# Fitting an antibody to a basic face of Rpo11

A surface rich in lysine and arginine poses an awkward chemical problem. Its positive charges invite acidic partners, but they sit on long, flexible side chains that water already solvates well, and a binder must repay the cost of displacing that water. Here the surface belongs to Rpo11, a DNA-directed RNA polymerase subunit from Methanothermobacter thermautotrophicus, and the binder is an antibody Fv.

Target sequence: MEVILDKRNEMEIVFEGETHTLCNVLRSILMEDEKVKAAAYSIDHPIVGEPQLYIRAGSPKKSLKAAAETLRDRCDEFRRLIESL

Starting design: VH: QVQLVQSGAEVKKPGSSVKVSCKASGYTDDDYWDEWVRQAPGQGLEWMGIINPRSGSTDYNQRFKGRVTITADESTSTAYMELSSLRSEDTAVYYCARYEVIDGEVHTLWGQGTLVTVSS VL: DIVMTQTPLSLSVTPGQPASISCRSSQSLQVGDSPSELHWYLQKPGQSPQLLIYEESTRASGVPDRFSGSGSGTDFTLKISRVEAEDVGVYYCMQVFQTPFTFGQGTKLEIK

All structures and effects on binding described here are computed predictions, not measurements. Binder residues carry the label VH or VL, and unlabelled residues belong to the target. Numbering runs sequentially along each chain rather than following an antibody scheme. Each trial makes one replacement in the baseline, the best design so far.

## The VL loops around Lys37, Arg8 and Arg56

Trial 1 makes VL E55Q, in CDR-L2, and predicted binding worsens sharply. The original glutamate forms a salt bridge with Lys37, on a target strand. Glutamine keeps the shape but drops the charge. The variant cannot be placed reliably on the target, so we cannot pin the decline on that bridge.

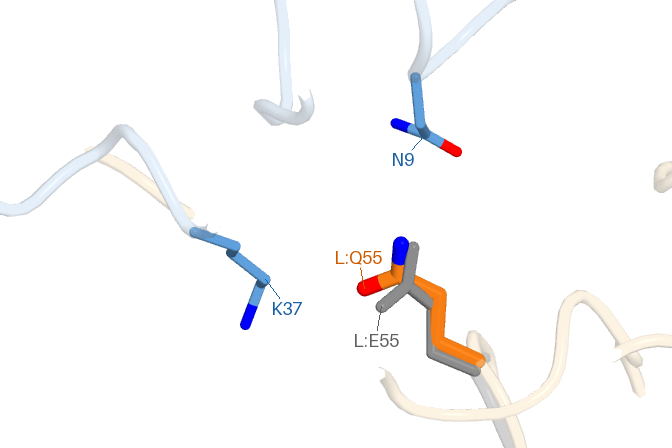
VL E55Q near target Asn9 and Lys37, with the old binder laid onto the new pose, the old side chain gray, the new one orange and target residues blue. These views use one predicted model apiece and draw its polar contacts as dashes; the text follows the consensus of the predictions, so the two can differ.

Trial 2, VL V96E in CDR-L3, looks like a large step backward in the prediction. Valine rests against Arg8 and makes a backbone hydrogen bond to Asn9, both in a target loop. An acid beside arginine sounds attractive, but no trustworthy bound structure emerges. Perhaps another charge is costly where VH Glu35 already pairs with Arg8.

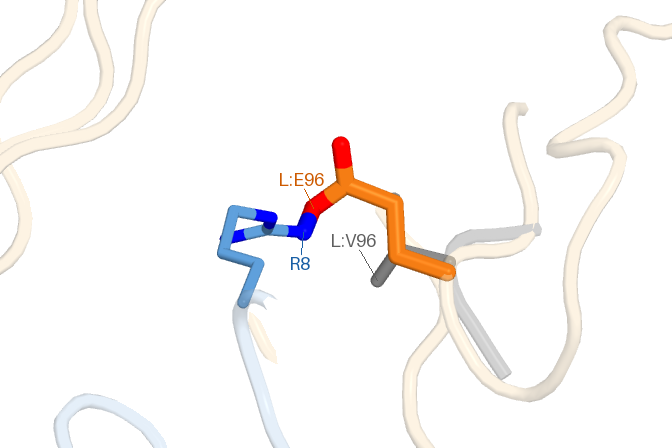
VL V96E beside target Arg8.

Trial 3 makes VL F97Y, and judged against the baseline, its modelled hold is neither firmer nor looser. Phenylalanine makes backbone hydrogen bonds to Asn9 and Arg56, and tyrosine keeps only the latter. Since these contacts use the main chain, an added ring hydroxyl may have little to offer.

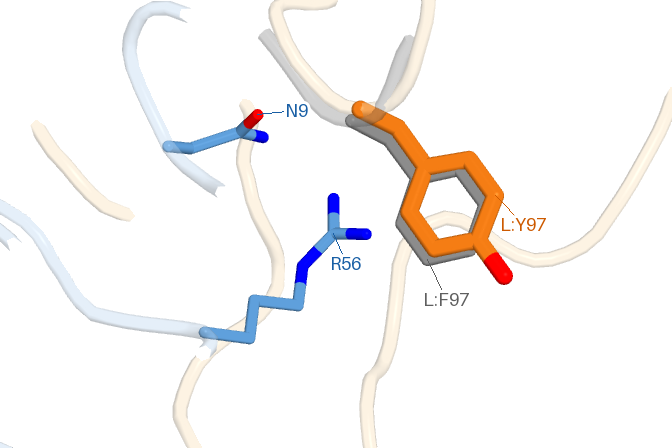
VL F97Y with target Asn9 and Arg56.

In trial 4, predicted binding with VL E55S holds. Serine gives up the salt bridge and only grazes Lys37. Elsewhere, VH Asp29 gains a bridge to Lys62, while VH Asp31 hydrogen-bonds to Ser59 and lies against Lys62, which may compensate. The charge at VL position 55 thus appears dispensable, and the contacts leave glutamine's much poorer result unexplained.

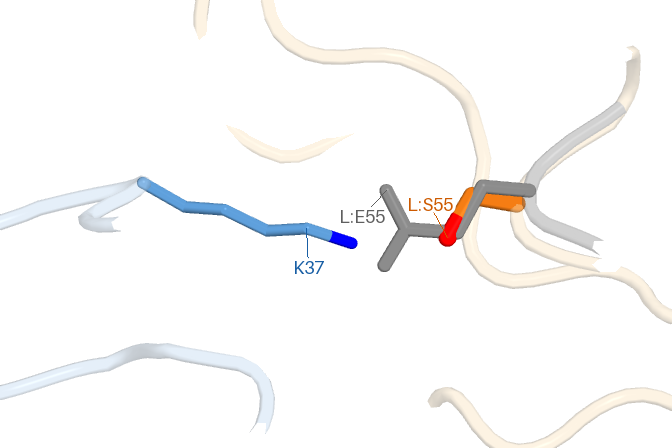
VL E55S beside target Lys37.

## CDR-H1 and CDR-L3 at the Arg8 loop

Trial 5, VH W33Y in CDR-H1, is computed to be a step backward. Tryptophan spreads across Asp6, Lys7 and Arg8. Tyrosine still lies against the last two but trades the Asp6 packing for a hydrogen bond. VH Asp29 and VH Asp31 gain the same contacts as in trial 4, yet the design declines, suggesting that the broad indole surface is worth more than the new polar bond.

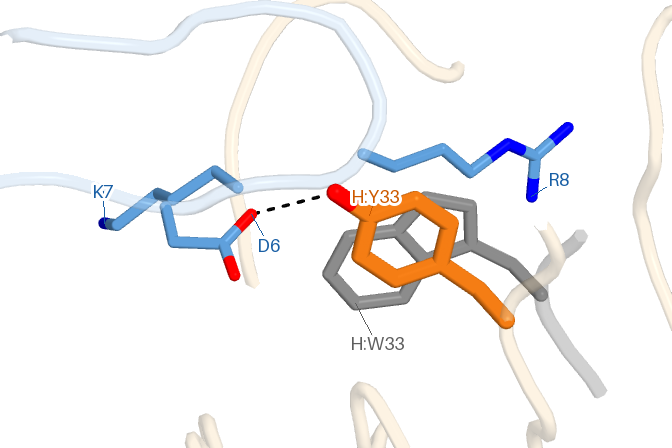
VH W33Y with target Asp6, Lys7 and Arg8.

Trial 6 makes VL V96Y, and its predicted grip is about as firm as that of the baseline, still the starting design. Tyrosine keeps valine's contacts and adds a hydrogen bond to Arg8. Other contacts appear, including a salt bridge from VH Asp31 to Lys61, but the bridges from VH Glu35 to Arg8 and VL Glu37 to Lys37 disappear. Accommodating the ring may cost as much as it earns.

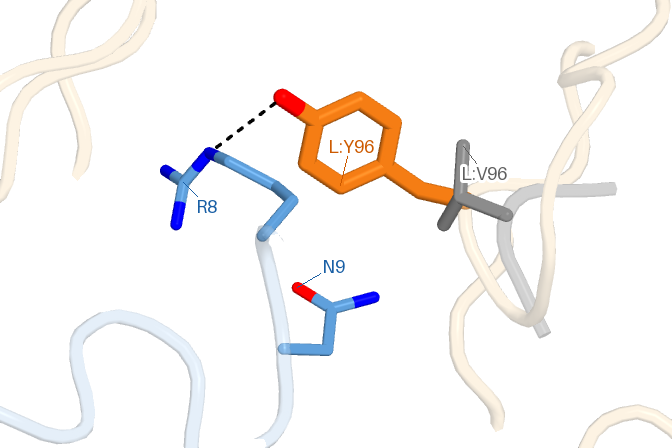
VL V96Y with target Arg8 and Asn9.

In trial 7, predicted binding with VL V96T improves, and this variant becomes the baseline. Threonine keeps the packing against Arg8 and adds a hydrogen bond to it. The gain comes despite losing the backbone bond to Asn9 and the VL Glu37 bridge to Lys37, and despite VH Arg54 approaching the like-charged Lys61. Threonine is branched like valine and similar in size, so it plausibly supplies a polar partner without tyrosine's bulk or glutamate's charge.

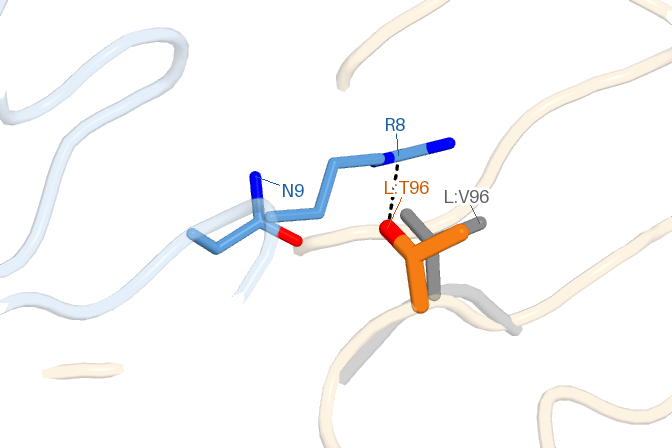
VL V96T with target Arg8 and Asn9.

Trial 8, VL F97W, looks like a major setback in the model. Tryptophan retains the backbone bond to Arg56 and now also presses against that residue. Across the interface, VH Trp33 loses its packing with Asp6 and VH Val101 its backbone bond to Lys62, although other VH contacts form. The larger ring may shift the seating of the whole Fv, so an extra local contact need not help.

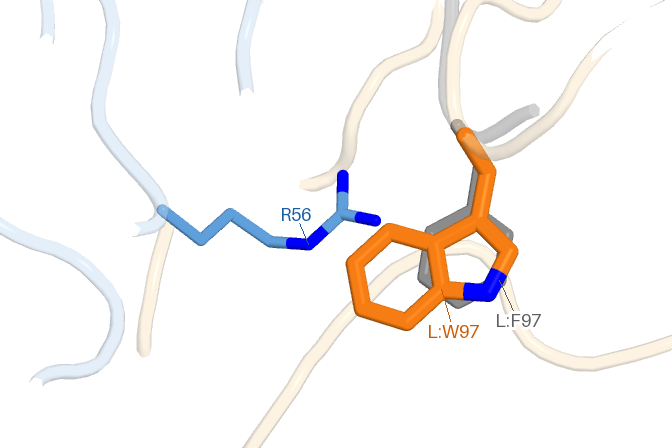
VL F97W beside target Arg56.

## CDR-H3 against Gly58 and Ser59

Trial 9 makes VH V101Q, whose computed hold is neither firmer nor looser than the baseline's. Valine touches Ser59 and makes a backbone hydrogen bond to Lys62 in the adjoining helix. Glutamine keeps both and reaches Gly58. VL Glu37 regains its Lys37 bridge and VH Arg54 moves clear of Lys61, but these apparent benefits bring no net gain, and valine stays.

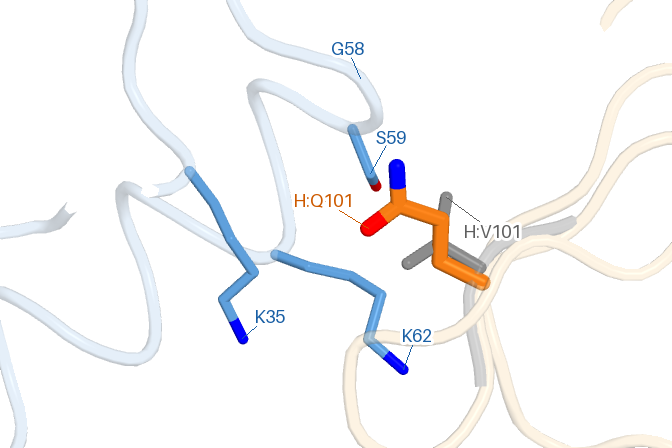
VH V101Q with target Lys35, Gly58, Ser59 and Lys62.

In trial 10, modelled binding with VH V101Y worsens. Tyrosine makes the same local contacts as glutamine, with the same apparent benefits elsewhere. However, VL Pro35 loses its backbone bond to Lys37, and VL Thr96 its hydrogen bond to Arg8. The ring's cost may therefore be paid on the other chain.

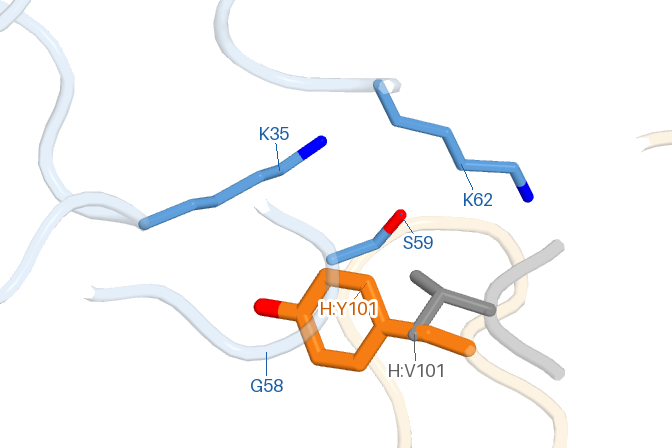
VH V101Y with target Lys35, Gly58, Ser59 and Lys62.

## CDR-L1 facing Lys37 and Arg56

Trial 11, VL S34E, is predicted to be a large step backward. The small serine sits against Lys37, whereas the glutamate variant yields no dependable bound arrangement. The longer, charged side chain may not fit, but there are no reliable contacts to confirm this.

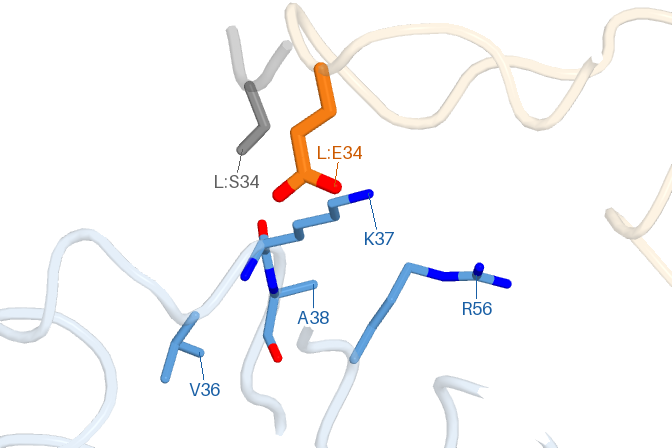
VL S34E with target Val36, Lys37, Ala38 and Arg56.

Trial 12 makes VL E37D, and judged against the baseline, its predicted hold is firmer. The baseline glutamate leans on Lys37 but forms a salt bridge only with Arg56. Aspartate, one methylene shorter, bridges both. VH Asp30 also gains a backbone bond to Lys61, while VL Val31 loses touch with Lys37. Restoring the Lys37 bridge does not suffice in trials 9 and 10, so aspartate's shorter reach and lower flexibility may matter too. The replacement joins VL V96T in the baseline.

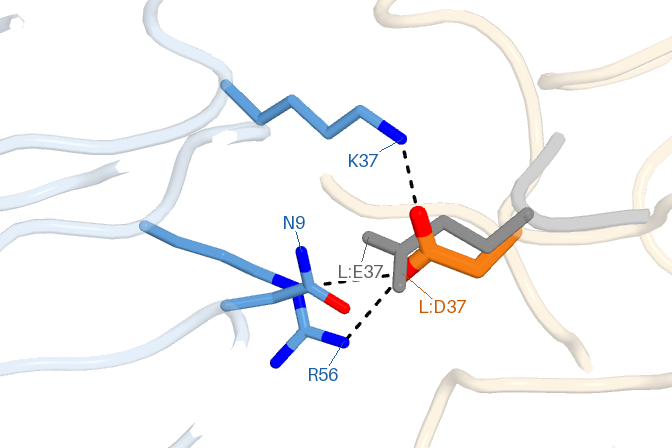
VL E37D with target Asn9, Lys37 and Arg56.

## VH acids at Lys7 and the helix

In trial 13, predicted binding with VH D59E, in CDR-H2, improves slightly. Aspartate already forms a salt bridge with Lys7. Glutamate preserves it and adds packing against that lysine, probably through its extra methylene. This replacement is carried forward as well.

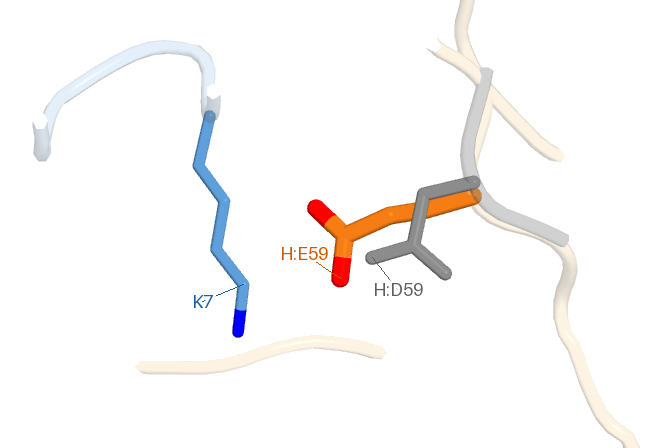
VH D59E beside target Lys7.

Trial 14, VH D31Y in CDR-H1, looks far worse in the prediction and is not kept. Aspartate hydrogen-bonds to Ser59 and touches Lys61. Tyrosine lies against Lys61 and Lys62 but drops that bond. VH Asp30 loses a salt bridge to Lys65, and VH Ser55 and VH Ser57 lose their hydrogen bonds to Asp6. New bonds from VH Asn52 to Asp6 and VL Thr96 to Asn9 apparently cannot offset the disrupted polar network.

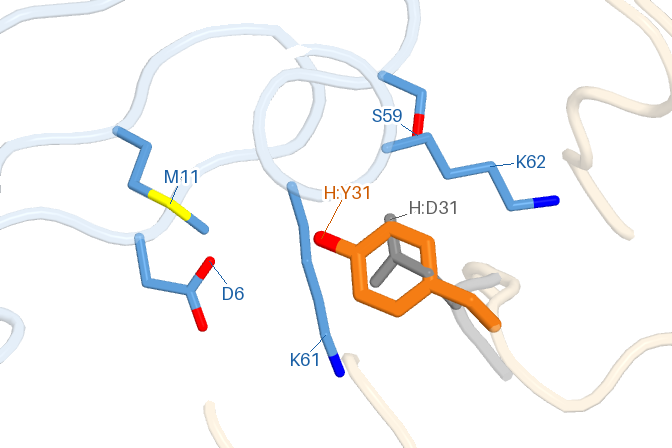
VH D31Y with target Asp6, Met11, Ser59, Lys61 and Lys62.

## The interface as a whole

The best design comes from trial 13 and combines VL V96T, VL E37D and VH D59E. It is predicted to bind far better than the start, with a confidently modelled interface.

Final design: VH: QVQLVQSGAEVKKPGSSVKVSCKASGYTDDDYWDEWVRQAPGQGLEWMGIINPRSGSTEYNQRFKGRVTITADESTSTAYMELSSLRSEDTAVYYCARYEVIDGEVHTLWGQGTLVTVSS VL: DIVMTQTPLSLSVTPGQPASISCRSSQSLQVGDSPSDLHWYLQKPGQSPQLLIYEESTRASGVPDRFSGSGSGTDFTLKISRVEAEDVGVYYCMQTFQTPFTFGQGTKLEIK

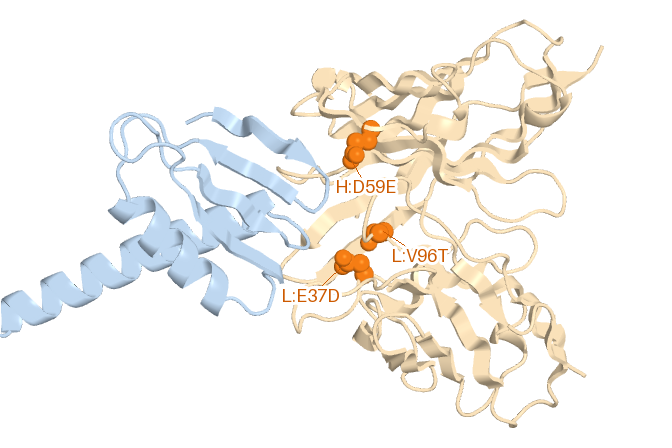
The final complex, with the target pale blue, the binder pale orange and side chains that differ from the start shown as orange spheres.

The predictions favor surrounding Arg8 with mixed chemistry: packing from VH Trp33, VH Ile50, VH Tyr99 and VL Phe101, a charge from VH Glu35, and a small hydroxyl-bearing side chain at VL position 96. They favor acids of suitable length, with aspartate at VL position 37 for Lys37 and Arg56 and, more mildly, glutamate at VH position 59 for Lys7. The favored design also keeps the aspartates at VH positions 29 to 31 facing Ser59 and the helical lysines, and VH Ser55 and VH Ser57 bonded to Asp6.

They disfavor new glutamates at VL positions 34 and 96, glutamine at VL position 55 (where serine is tolerated), and shrinking VH Trp33 to tyrosine. They also disfavor tryptophan at VL position 97 and tyrosine at VH positions 31 and 101. On this basic surface, predicted binding benefits most from small adjustments in length and polarity at positions that already touch the target.